The surface this binder covers is a patch of strands and loops where positively charged side chains sit among greasy ones. It belongs to a filamentous hemagglutinin N-terminal domain-containing protein from Synechococcus, and the sequence shown may be one domain of it. The binder is an antibody Fv, with a heavy and a light chain. Structures and changes in binding alike are computed here; none has been measured.

Target: MHAQVVGSSGARNLSTQVGGTSSDAVITGGTQRGNKLFHSFSRFDIAPGSSAVFDGSGTNGVGMIFGRIETGPSKLAGPLGGRNWGGASPALMLMNPFGF

Starting binder: VH: QVQLTESGPGLVAPSQSLSITCTVSGFSVTYDAFHWVRQPPGKGLEWLVVIYELDFKDYNSALKSRLSISKDNSKSQVFLKMNSLQTDDTAMYYCARDFEMDYWGQGTTLTVSS VL: DIELTQSPATLSVTPGDSVSLSCRASQSVGKDLHWYQQKSHESPRLLIKYVSESESGIPSRFSGSGSGTDFTLSINSVETEDFGMYFCQQDYSDPYTFGGGTKLEIK

Backbone model:
């Protein structure tokens, strides 16, 4: 079981970084403008038994996390959440024009 | 390739409103951030407003009460409206694409004169 | 508002000279500092993003450096096509602001 979370590359990347393990993706980086943090992914799939987490380490003042998925549909069959937001609970919004 | 083209009224009387349109080709307006930036004749650049995905917006706070921005994804257009025009609003108005403003239109001139 | 102060206001140079353009921010902008070129009667063109990242298609003679509040655009061996205005811009905090510009002109 694994998460297929891949940050965009090239002209459309937003400095999204994906680490962690093949089963448990950890998302860092992104592009912050004011209280908005933007991420861009080519793939975003979470298999059963796998997870993805947005890690807020190194950020300040984030109230909203926005993620776009650019190349194909997403299946979100495992936990998706956040950690290290300093007691804040930023809203998470994912956009996939190819569907979930 | 990617092209942004501004169009607007050219000349407007004081106290009236500006409506200008940025027409985008080669990219979807749904995904990208779009800015409006102006440049008075012979002067520097002033950032006005940005519209992001899902219609989130940030405004130059000094001008926020007079500005609105919107987009129409089906027409690939971004719109700027500015109310209560004064002569010091005379400038070239540009639209620019994405967070780092990597593509700019050619600009459209607005002259505010009685 | 974060003010960006560019110096000098004007640089007069001979093609082949190497120059440095300064941008100073009134408070830290981290790495959220970008450089634009604007030639006469043209729209601005992004040269350098995030202090030192060259935009695609920009000649290698352009480079950026700095951090926090002090930033530099360097042009090694200026060519006649390089004259025009250069602006720094920050998008660290609202409102996003531009410097007043440096005019690079041929002596």
């Amino acid at each position: 079981m694994h998460a297929q979370v891949v940050g965009s590359s090239g002209a459309r990347n937003l400095s999204t970084q994906v680490g962690g393990t093949s089963s448990d993706a950890v998302i860092t980086g992104g592009t912050q403008r004011g209280n908005k943090l933007f991420h861009s992914f080519s793939r975003f799939d979470i298999a059963p038994g796998s997870s993805a987490v947005f890690d807020g380490s190194g950020t300040n003042g984030v109230g909203m996390i926005f993620g776009r998925i650019e190349t194909g549909p997403s299946k979100l069959a495992g936990p998706l959440g956040g950690r290290n937001w300093g007691g804040a609970s930023p809203a998470l919004m994912l956009m996939n024009p190819f569907g979930f | 390739q990617v092209q942004l083209t501004e169009s607007g009224p050219g000349l407007v009387a004081p106290s009236q409103s500006l409506s200008i349109t940025c027409t985008v080709s080669g990219f979807s307006v749904t995904y990208d951030a779009f800015h409006w930036v102006r440049q008075p004749p012979g002067k520097g650049l002033e950032w006005l407003v940005v519209i992001y995905e899902l219609d989130f917006k940030d405004y130059n706070s000094a001008l926020k009460s007079r500005l609105s921005i919107s987009k129409d994804n089906s027409k690939s257009q971004v719109f700027l409206k500015m109310n209560s025009l004064q002569t010091d609003d005379t400038a070239m108005y540009y639209c620019a694409r994405d967070f780092e403003m990597d593509y700019w239109g050619q600009g459209t001139t607005l002259t505010v004169s009685s | 508002d974060i003010e960006l102060t560019q110096s000098p206001a004007t640089l007069s140079v001979t093609p082949g000279d190497s120059v440095s353009l300064s941008c100073r921010a009134s408070q830290s902008v981290g790495k959220d500092l970008h450089w634009y070129q604007q030639k006469s009667h043209e729209s601005p063109r992004l040269l350098i993003k995030y202090v030192s990242e060259s935009e695609s298609g920009i000649p290698s003679r352009f480079s950026g450096s700095g951090s926090g509040t002090d930033f530099t655009l360097s042009i090694n061996s200026v060519e006649t096509e390089d004259f025009g205005m250069y602006f720094c811009q920050q998008d660290y905090s609202d409102p996003y602001t531009f410097g007043g510009g440096t005019k690079l002109e041929i002596k």

Residues are counted sequentially along each chain as shown. On the target, the charges are R12, R33, K36 and R68, and the greasy side chains include L14, F38, F66, M93, L94 and M95. Each round tries a substitution, or a pair, on the running best. Try to guess each result before reading on.

Start in the second heavy-chain loop, CDR-H2, where heavy Y52 lies on target K36 and F38, and heavy L54 on F66 and M93. What happens with heavy Y52->F + L54->M? The pair is predicted to bind better, and it becomes the running best. F52 now reaches R33 as well as K36 and F38, while M54 keeps F66 but gives up M93. Losing a polar hydroxyl beside F38 may help, though the two changes can't be separated.

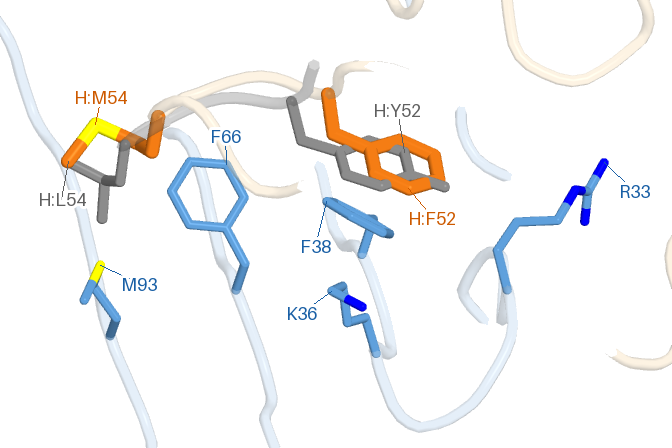
Heavy Y52->F and L54->M near target R33, K36, F38, F66 and M93, with old side chains in gray, new ones in orange and target residues in blue. In every panel, a dashed line is a polar contact in that particular model; a bond that most other predictions lack is treated as absent in the text.

Heavy F52 now touches R33, K36 and F38, and its neighbor E53 packs against F66 and R68 and forms a salt bridge with R68. Could a second acid serve this basic patch, as in heavy F52->E + E53->D? This double substitution is predicted to destabilize the complex badly, so the running best stands. The model settles on no trustworthy pose, so no new contacts can be read. Perhaps negative charge at 52 can't replace a broad aromatic surface, but the shortened acid at 53 may share the blame.

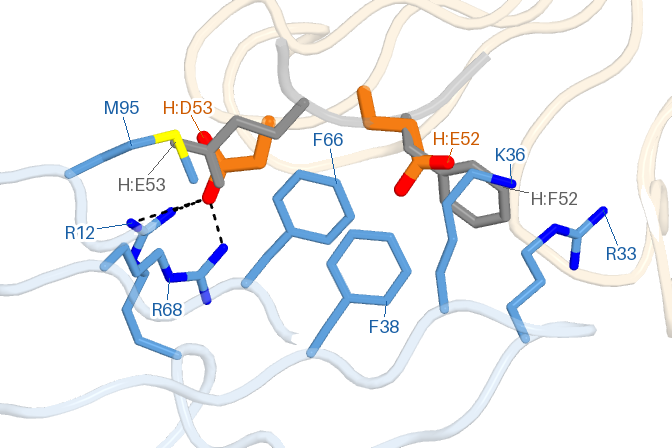
Heavy F52->E and E53->D, with target R33, K36, F38, F66 and R68 among the residues drawn.

On the light chain, Y96 in CDR-L3 rests against target R33. Would an acid do better beside that arginine, as in light Y96->D? It is predicted to bind far worse and is dropped. Again no reliable pose emerges. The opposite charge looks suitable on paper, so the likely loss is the tyrosine's large aromatic face.

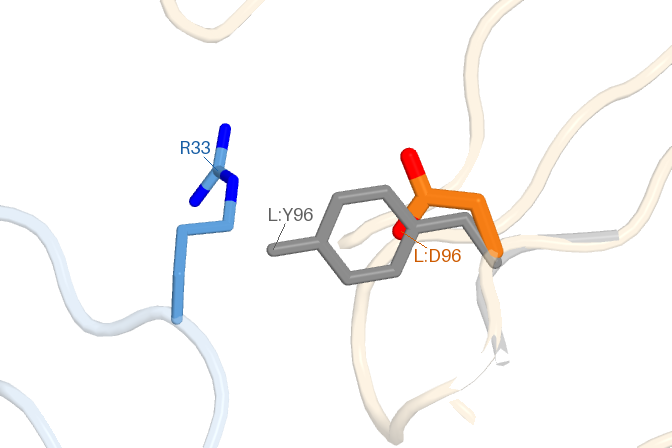
Light Y96->D beside target R33, with the variant laid onto the earlier design's pose.

Back on the heavy chain, Y31 in CDR-H1 packs on R68 and M95, while F56 in CDR-H2 covers K36, M64, F66 and M93. How does heavy Y31->F + F56->V fare? The complex is predicted to be much more stable, and both changes are carried forward. F31 keeps its contacts, adds E70 and P97, and makes a backbone hydrogen bond to R68. The smaller V56 retains only K36 and F66, yet neighboring M54 gains M93 and L94. Dropping a hydroxyl probably suits greasy M95 and P97, but the gain belongs to the pair.

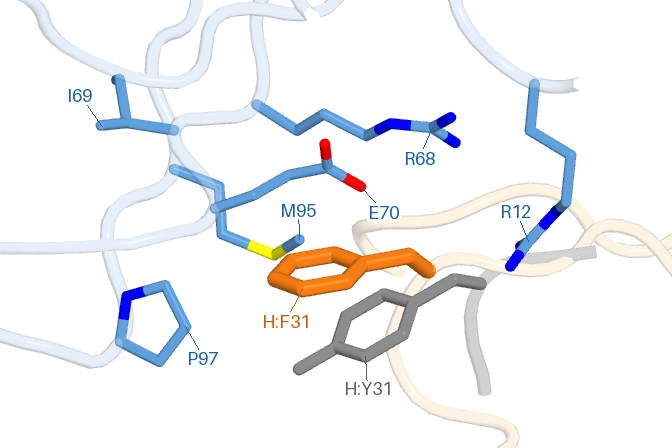
Heavy Y31->F near target R68, E70, M95 and P97.

In CDR-H3, heavy D98 forms a salt bridge with target R12. Does a large aromatic ring improve on it, in heavy D98->F? This one is predicted to bind worse, and D98 stays. F98 does pack on R12 and L14, but that contact seems not to repay the lost charge pairing.

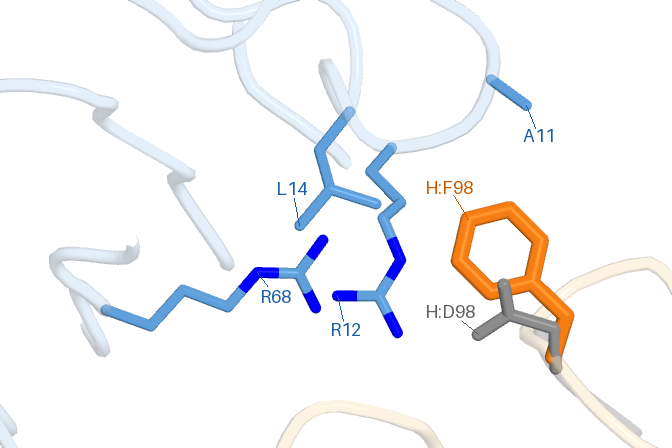
Heavy D98->F near target R12 and L14, with A11 and R68 also drawn.

Now take one residue from each chain: heavy E53, which packs on F38 and M95 and is salt-bridged to R68, and light Y50 in CDR-L2, hydrogen-bonded to R33. What if they become heavy E53->Q + light Y50->R? The swap is predicted to destabilize the complex, so neither is kept. Q53 packs on F66 and M95 and bonds to the backbone of G67, while R50 turns to N13. Both partners of target arginines are gone, a plausible reason for the drop, though not one that says which substitution matters more.

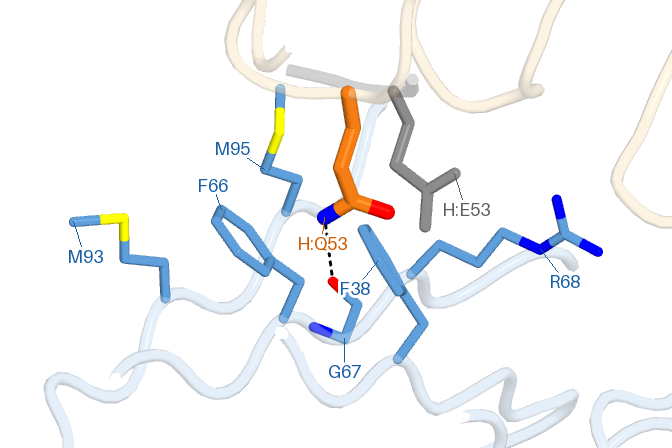
Heavy E53->Q near target F38, F66, G67, R68 and M95.

Heavy D32, in CDR-H1, holds a salt bridge with R12. What should follow from removing the whole side chain, with heavy D32->G? It is predicted to bind better, and G32 joins the running best. Only slight contact with R12 and R68 remains, and F31 loses its backbone bond to R68. The listed contacts don't explain this gain.

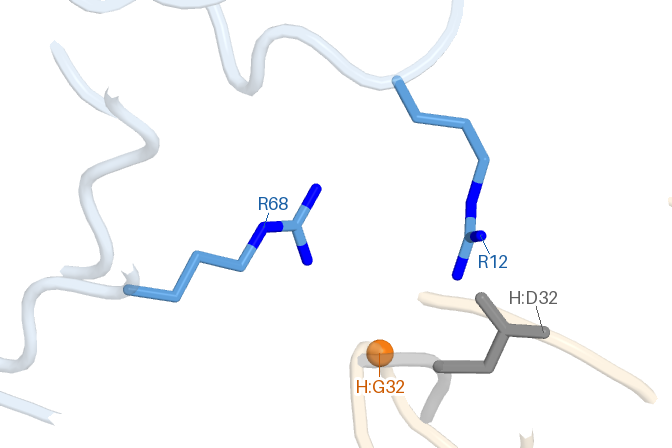
Heavy D32->G near target R12 and R68.

Another acid, heavy D58 in CDR-H2, pairs with target K36. Is its shape enough without its charge, as heavy D58->N would test? Far from it: the substitution is predicted to bind much worse, and D58 is retained. The model offers no dependable pose. Asparagine is nearly the same size but neutral, so the missing negative charge is the likely cause.

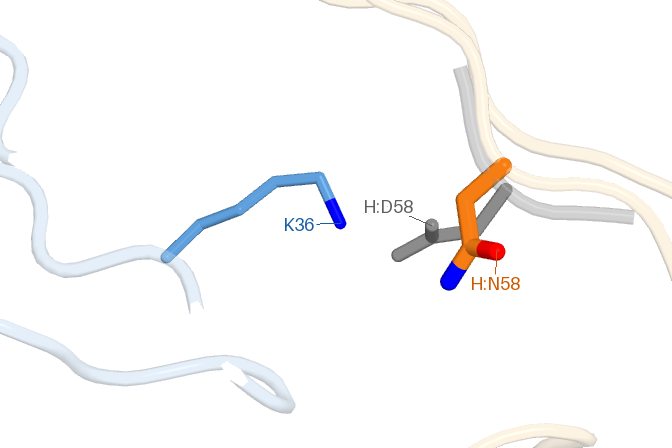
Heavy D58->N beside target K36, with the variant laid onto the earlier design's pose.

At the tip of CDR-H3, heavy E100 makes only marginal contact with R33, while light Y92 in CDR-L3 bonds backbone to backbone with G34. Can heavy E100->W + light Y92->K make more of these places? Together they are predicted to stabilize the complex, and both are adopted. W100 packs on R12 and L14, and K92 keeps the backbone bond. The new aromatic contact is a reasonable explanation, but the lysine was not tested apart from it.

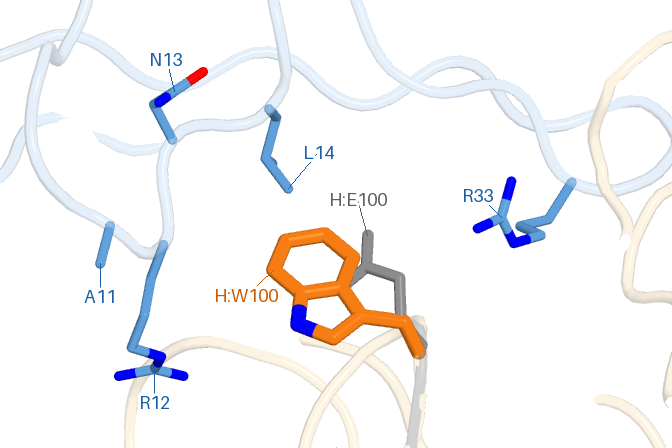
Heavy E100->W near target R12, L14 and R33, with A11 and N13 also drawn.

Return to CDR-H2, where F52 covers R33, K36 and F38, and E53 packs on F38 and R68 while salt-bridged to R68. What if the greasy bulk moves over by one, with heavy F52->I + E53->F? The complex is predicted to be far less stable, and the running best is unchanged. I52 touches only F38, whereas F53 spreads over F38, F66, G67, R68 and M95. Isoleucine's smaller, non-aromatic side chain may leave the two basic residues uncovered, but this pair alone can't settle it.

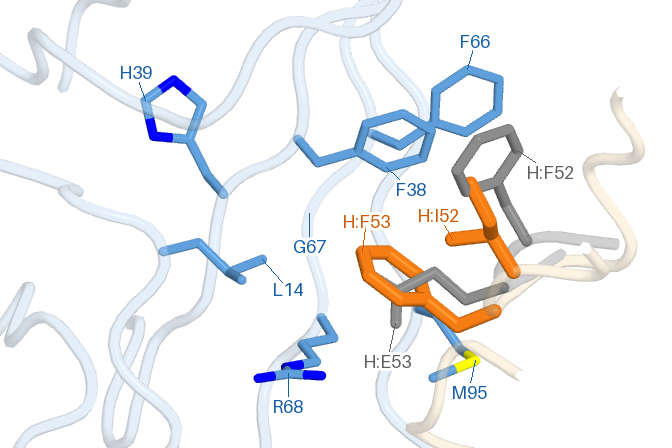
Heavy F52->I and E53->F near target F38, F66, G67, R68 and M95.

Suppose F52 stays and only its neighbor turns greasy: heavy E53->L. Does the salt bridge to R68 matter then? The change is predicted to bind worse, so E53 remains. L53 still packs on F38 and R68, but adds no contact to make up for the lost charge pairing, which probably accounts for the drop.

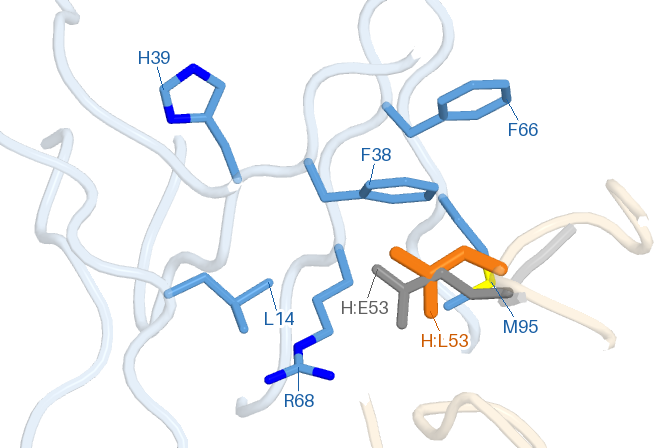
Heavy E53->L near target F38, F66, R68 and M95.

What about a long, positively charged side chain where F52 meets R33, K36 and F38, namely heavy F52->R? It is predicted to bind much worse and goes no further. No convincing pose is found. Placing a positive charge beside R33 and K36 likely brings repulsion in place of aromatic contact.

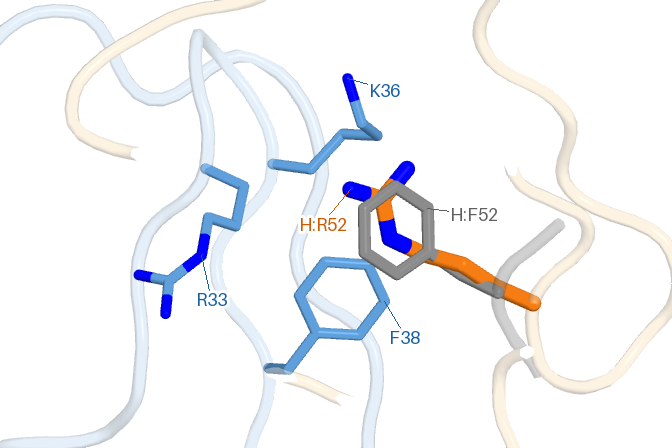
Heavy F52->R near target R33, K36 and F38, with the variant laid onto the earlier design's pose.

Two acids come next: heavy E53, paired with R68, and light D91 in CDR-L3, which packs on R33 and bonds to it through both a salt bridge and its backbone. Are aromatics a fair trade in heavy E53->Y + light D91->W? The predicted loss of binding is large, and the running best holds. Y53 packs on F38, F66 and M95, and W91 only packs on R33. Two salt bridges disappear at once, which may outweigh the added surface.

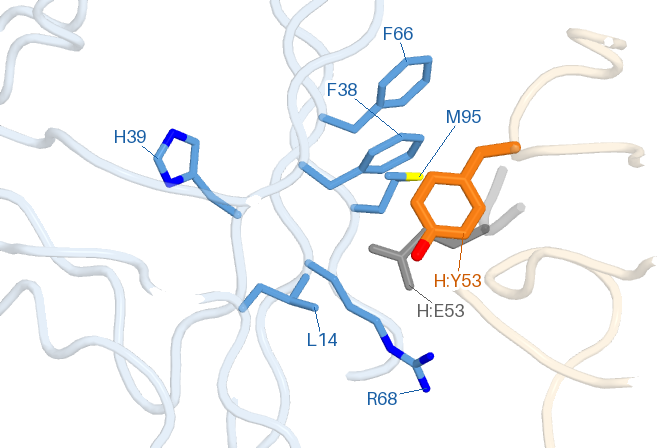
Heavy E53->Y near target F38, F66, R68 and M95.

Heavy G32 scarcely meets R12 and R68, while light D91 still grips R33. What would heavy G32->D + light D91->Y do? This round is predicted to destabilize the complex strongly, and nothing is kept. D32 forms a salt bridge with R68, but E53 loses its own with that arginine, and Y91 keeps only packing on R33. One acid may simply be displacing another at R68 while R33 loses its partner.

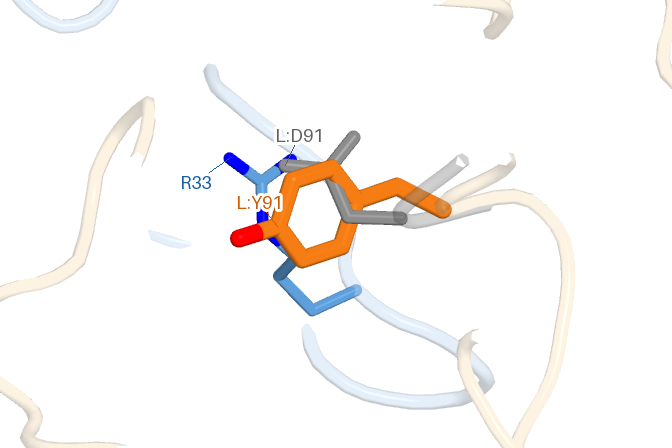
Light D91->Y beside target R33.

Heavy F27, in CDR-H1, just grazes R12, and F52 covers its usual trio. Could a bigger ring at one site make room for an acid at the other, in heavy F27->W + F52->E? The pair is predicted to bind far worse and is set aside. W27 packs on R12, R68 and E70, but E52 holds no steady contact and the whole pose shifts. The lost aromatic contact at 52 is a likely factor; W27 remains untested alone.

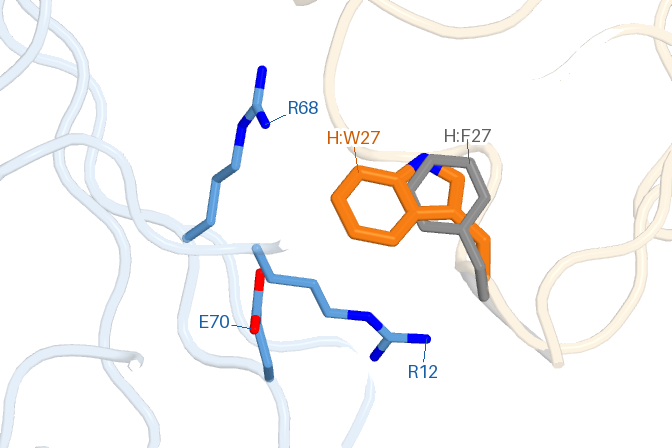
Heavy F27->W near target R12, R68 and E70, with the old binder laid onto the new pose.

What of gentler replacements, heavy F52->M for the ring over R33, K36 and F38, and light D91->E for the acid on R33? Heavy F52->M + light D91->E is predicted to bind worse, though not drastically, and the originals stay. M52 keeps K36 and F38 but leaves R33. E91 keeps its packing and salt bridge but not the backbone bond. Methionine is greasy without being aromatic, which may be part of the cost.

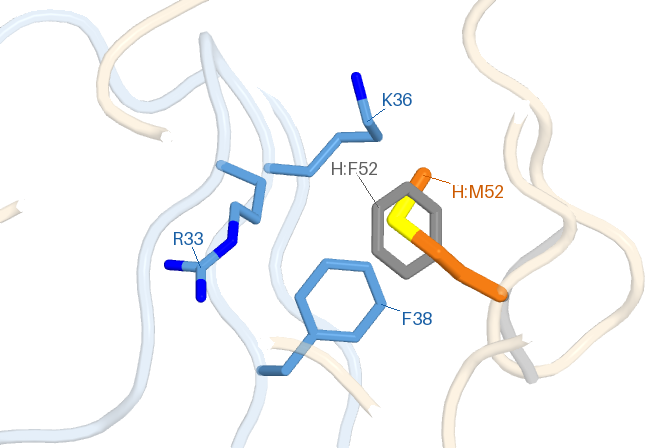
Heavy F52->M near target R33, K36 and F38.

Heavy E53 still pairs with R68. With F52 left in place, what does heavy E53->F do by itself? It is predicted to bind about equally well, so the running best does not change. F53 packs on F38, F66, G67, R68 and M95, and this broad contact perhaps offsets the lost salt bridge. It also suggests that I52 was the costly half of the earlier pair.

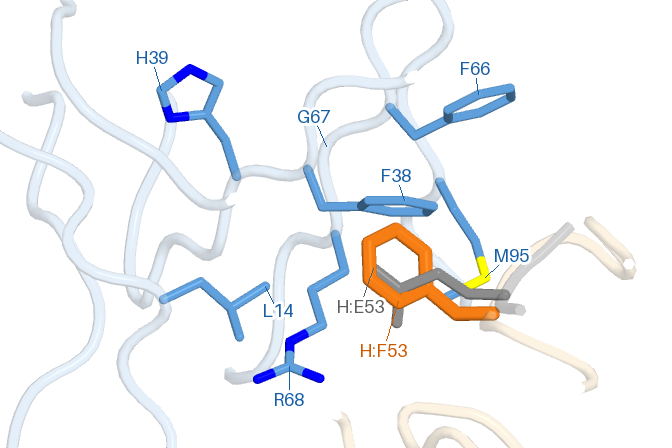
Heavy E53->F near target F38, F66, G67, R68 and M95.

Finally, heavy T30 in CDR-H1 packs on M95, and D58 pairs with K36. Can both be lengthened, as heavy T30->R + D58->E? The complex is predicted to be much less stable, and both are rejected. R30 moves to P97, while E58 keeps the salt bridge. Charge at 58 therefore isn't the whole story; the added bulk may disturb neighbors, since F52 loses K36 and light Y96 loses R33.

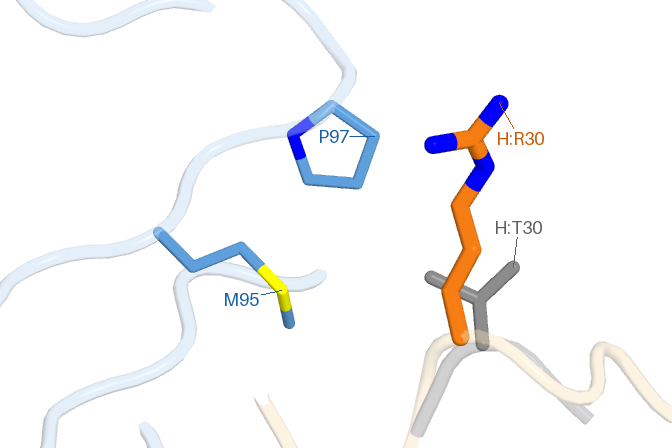
Heavy T30->R near target M95 and P97.

The overall best is thus the running best from the round that brought in W100 and K92, and it is predicted to bind far better than the starting design.

Final binder: VH: QVQLTESGPGLVAPSQSLSITCTVSGFSVTFGAFHWVRQPPGKGLEWLVVIFEMDVKDYNSALKSRLSISKDNSKSQVFLKMNSLQTDDTAMYYCARDFWMDYWGQGTTLTVSS VL: DIELTQSPATLSVTPGDSVSLSCRASQSVGKDLHWYQQKSHESPRLLIKYVSESESGIPSRFSGSGSGTDFTLSINSVETEDFGMYFCQQDKSDPYTFGGGTKLEIK

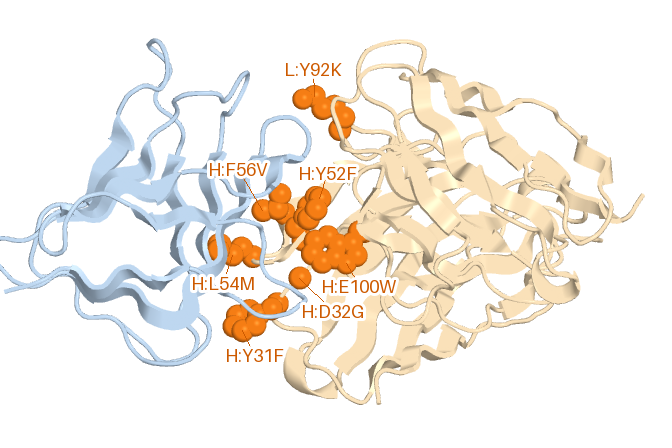
The whole final complex, with the target in pale blue, the binder in pale orange and the side chains that differ from the start as orange spheres.

What does this target want from a binder? The predictions favor a flat, greasy aromatic at heavy 52, over R33, K36 and F38; acids, arginine, isoleucine and methionine all fare worse there, though only arginine was tried alone. They favor acids facing the basic residues: heavy D58 for K36, heavy D98 for R12 and light D91 for R33, the last judged only from pairs. Heavy 53 accepts glutamate or phenylalanine about equally, but not leucine. Light Y96 should stay aromatic against R33. Phenylalanine at heavy 31, methionine at 54, valine at 56 and tryptophan at 100 all arrived in favorable pairs, so their separate shares are unknown. Avoid adding positive charge beside R33 and K36, and avoid assuming that every salt bridge helps: glycine at heavy 32 is predicted to do better than the aspartate that held one.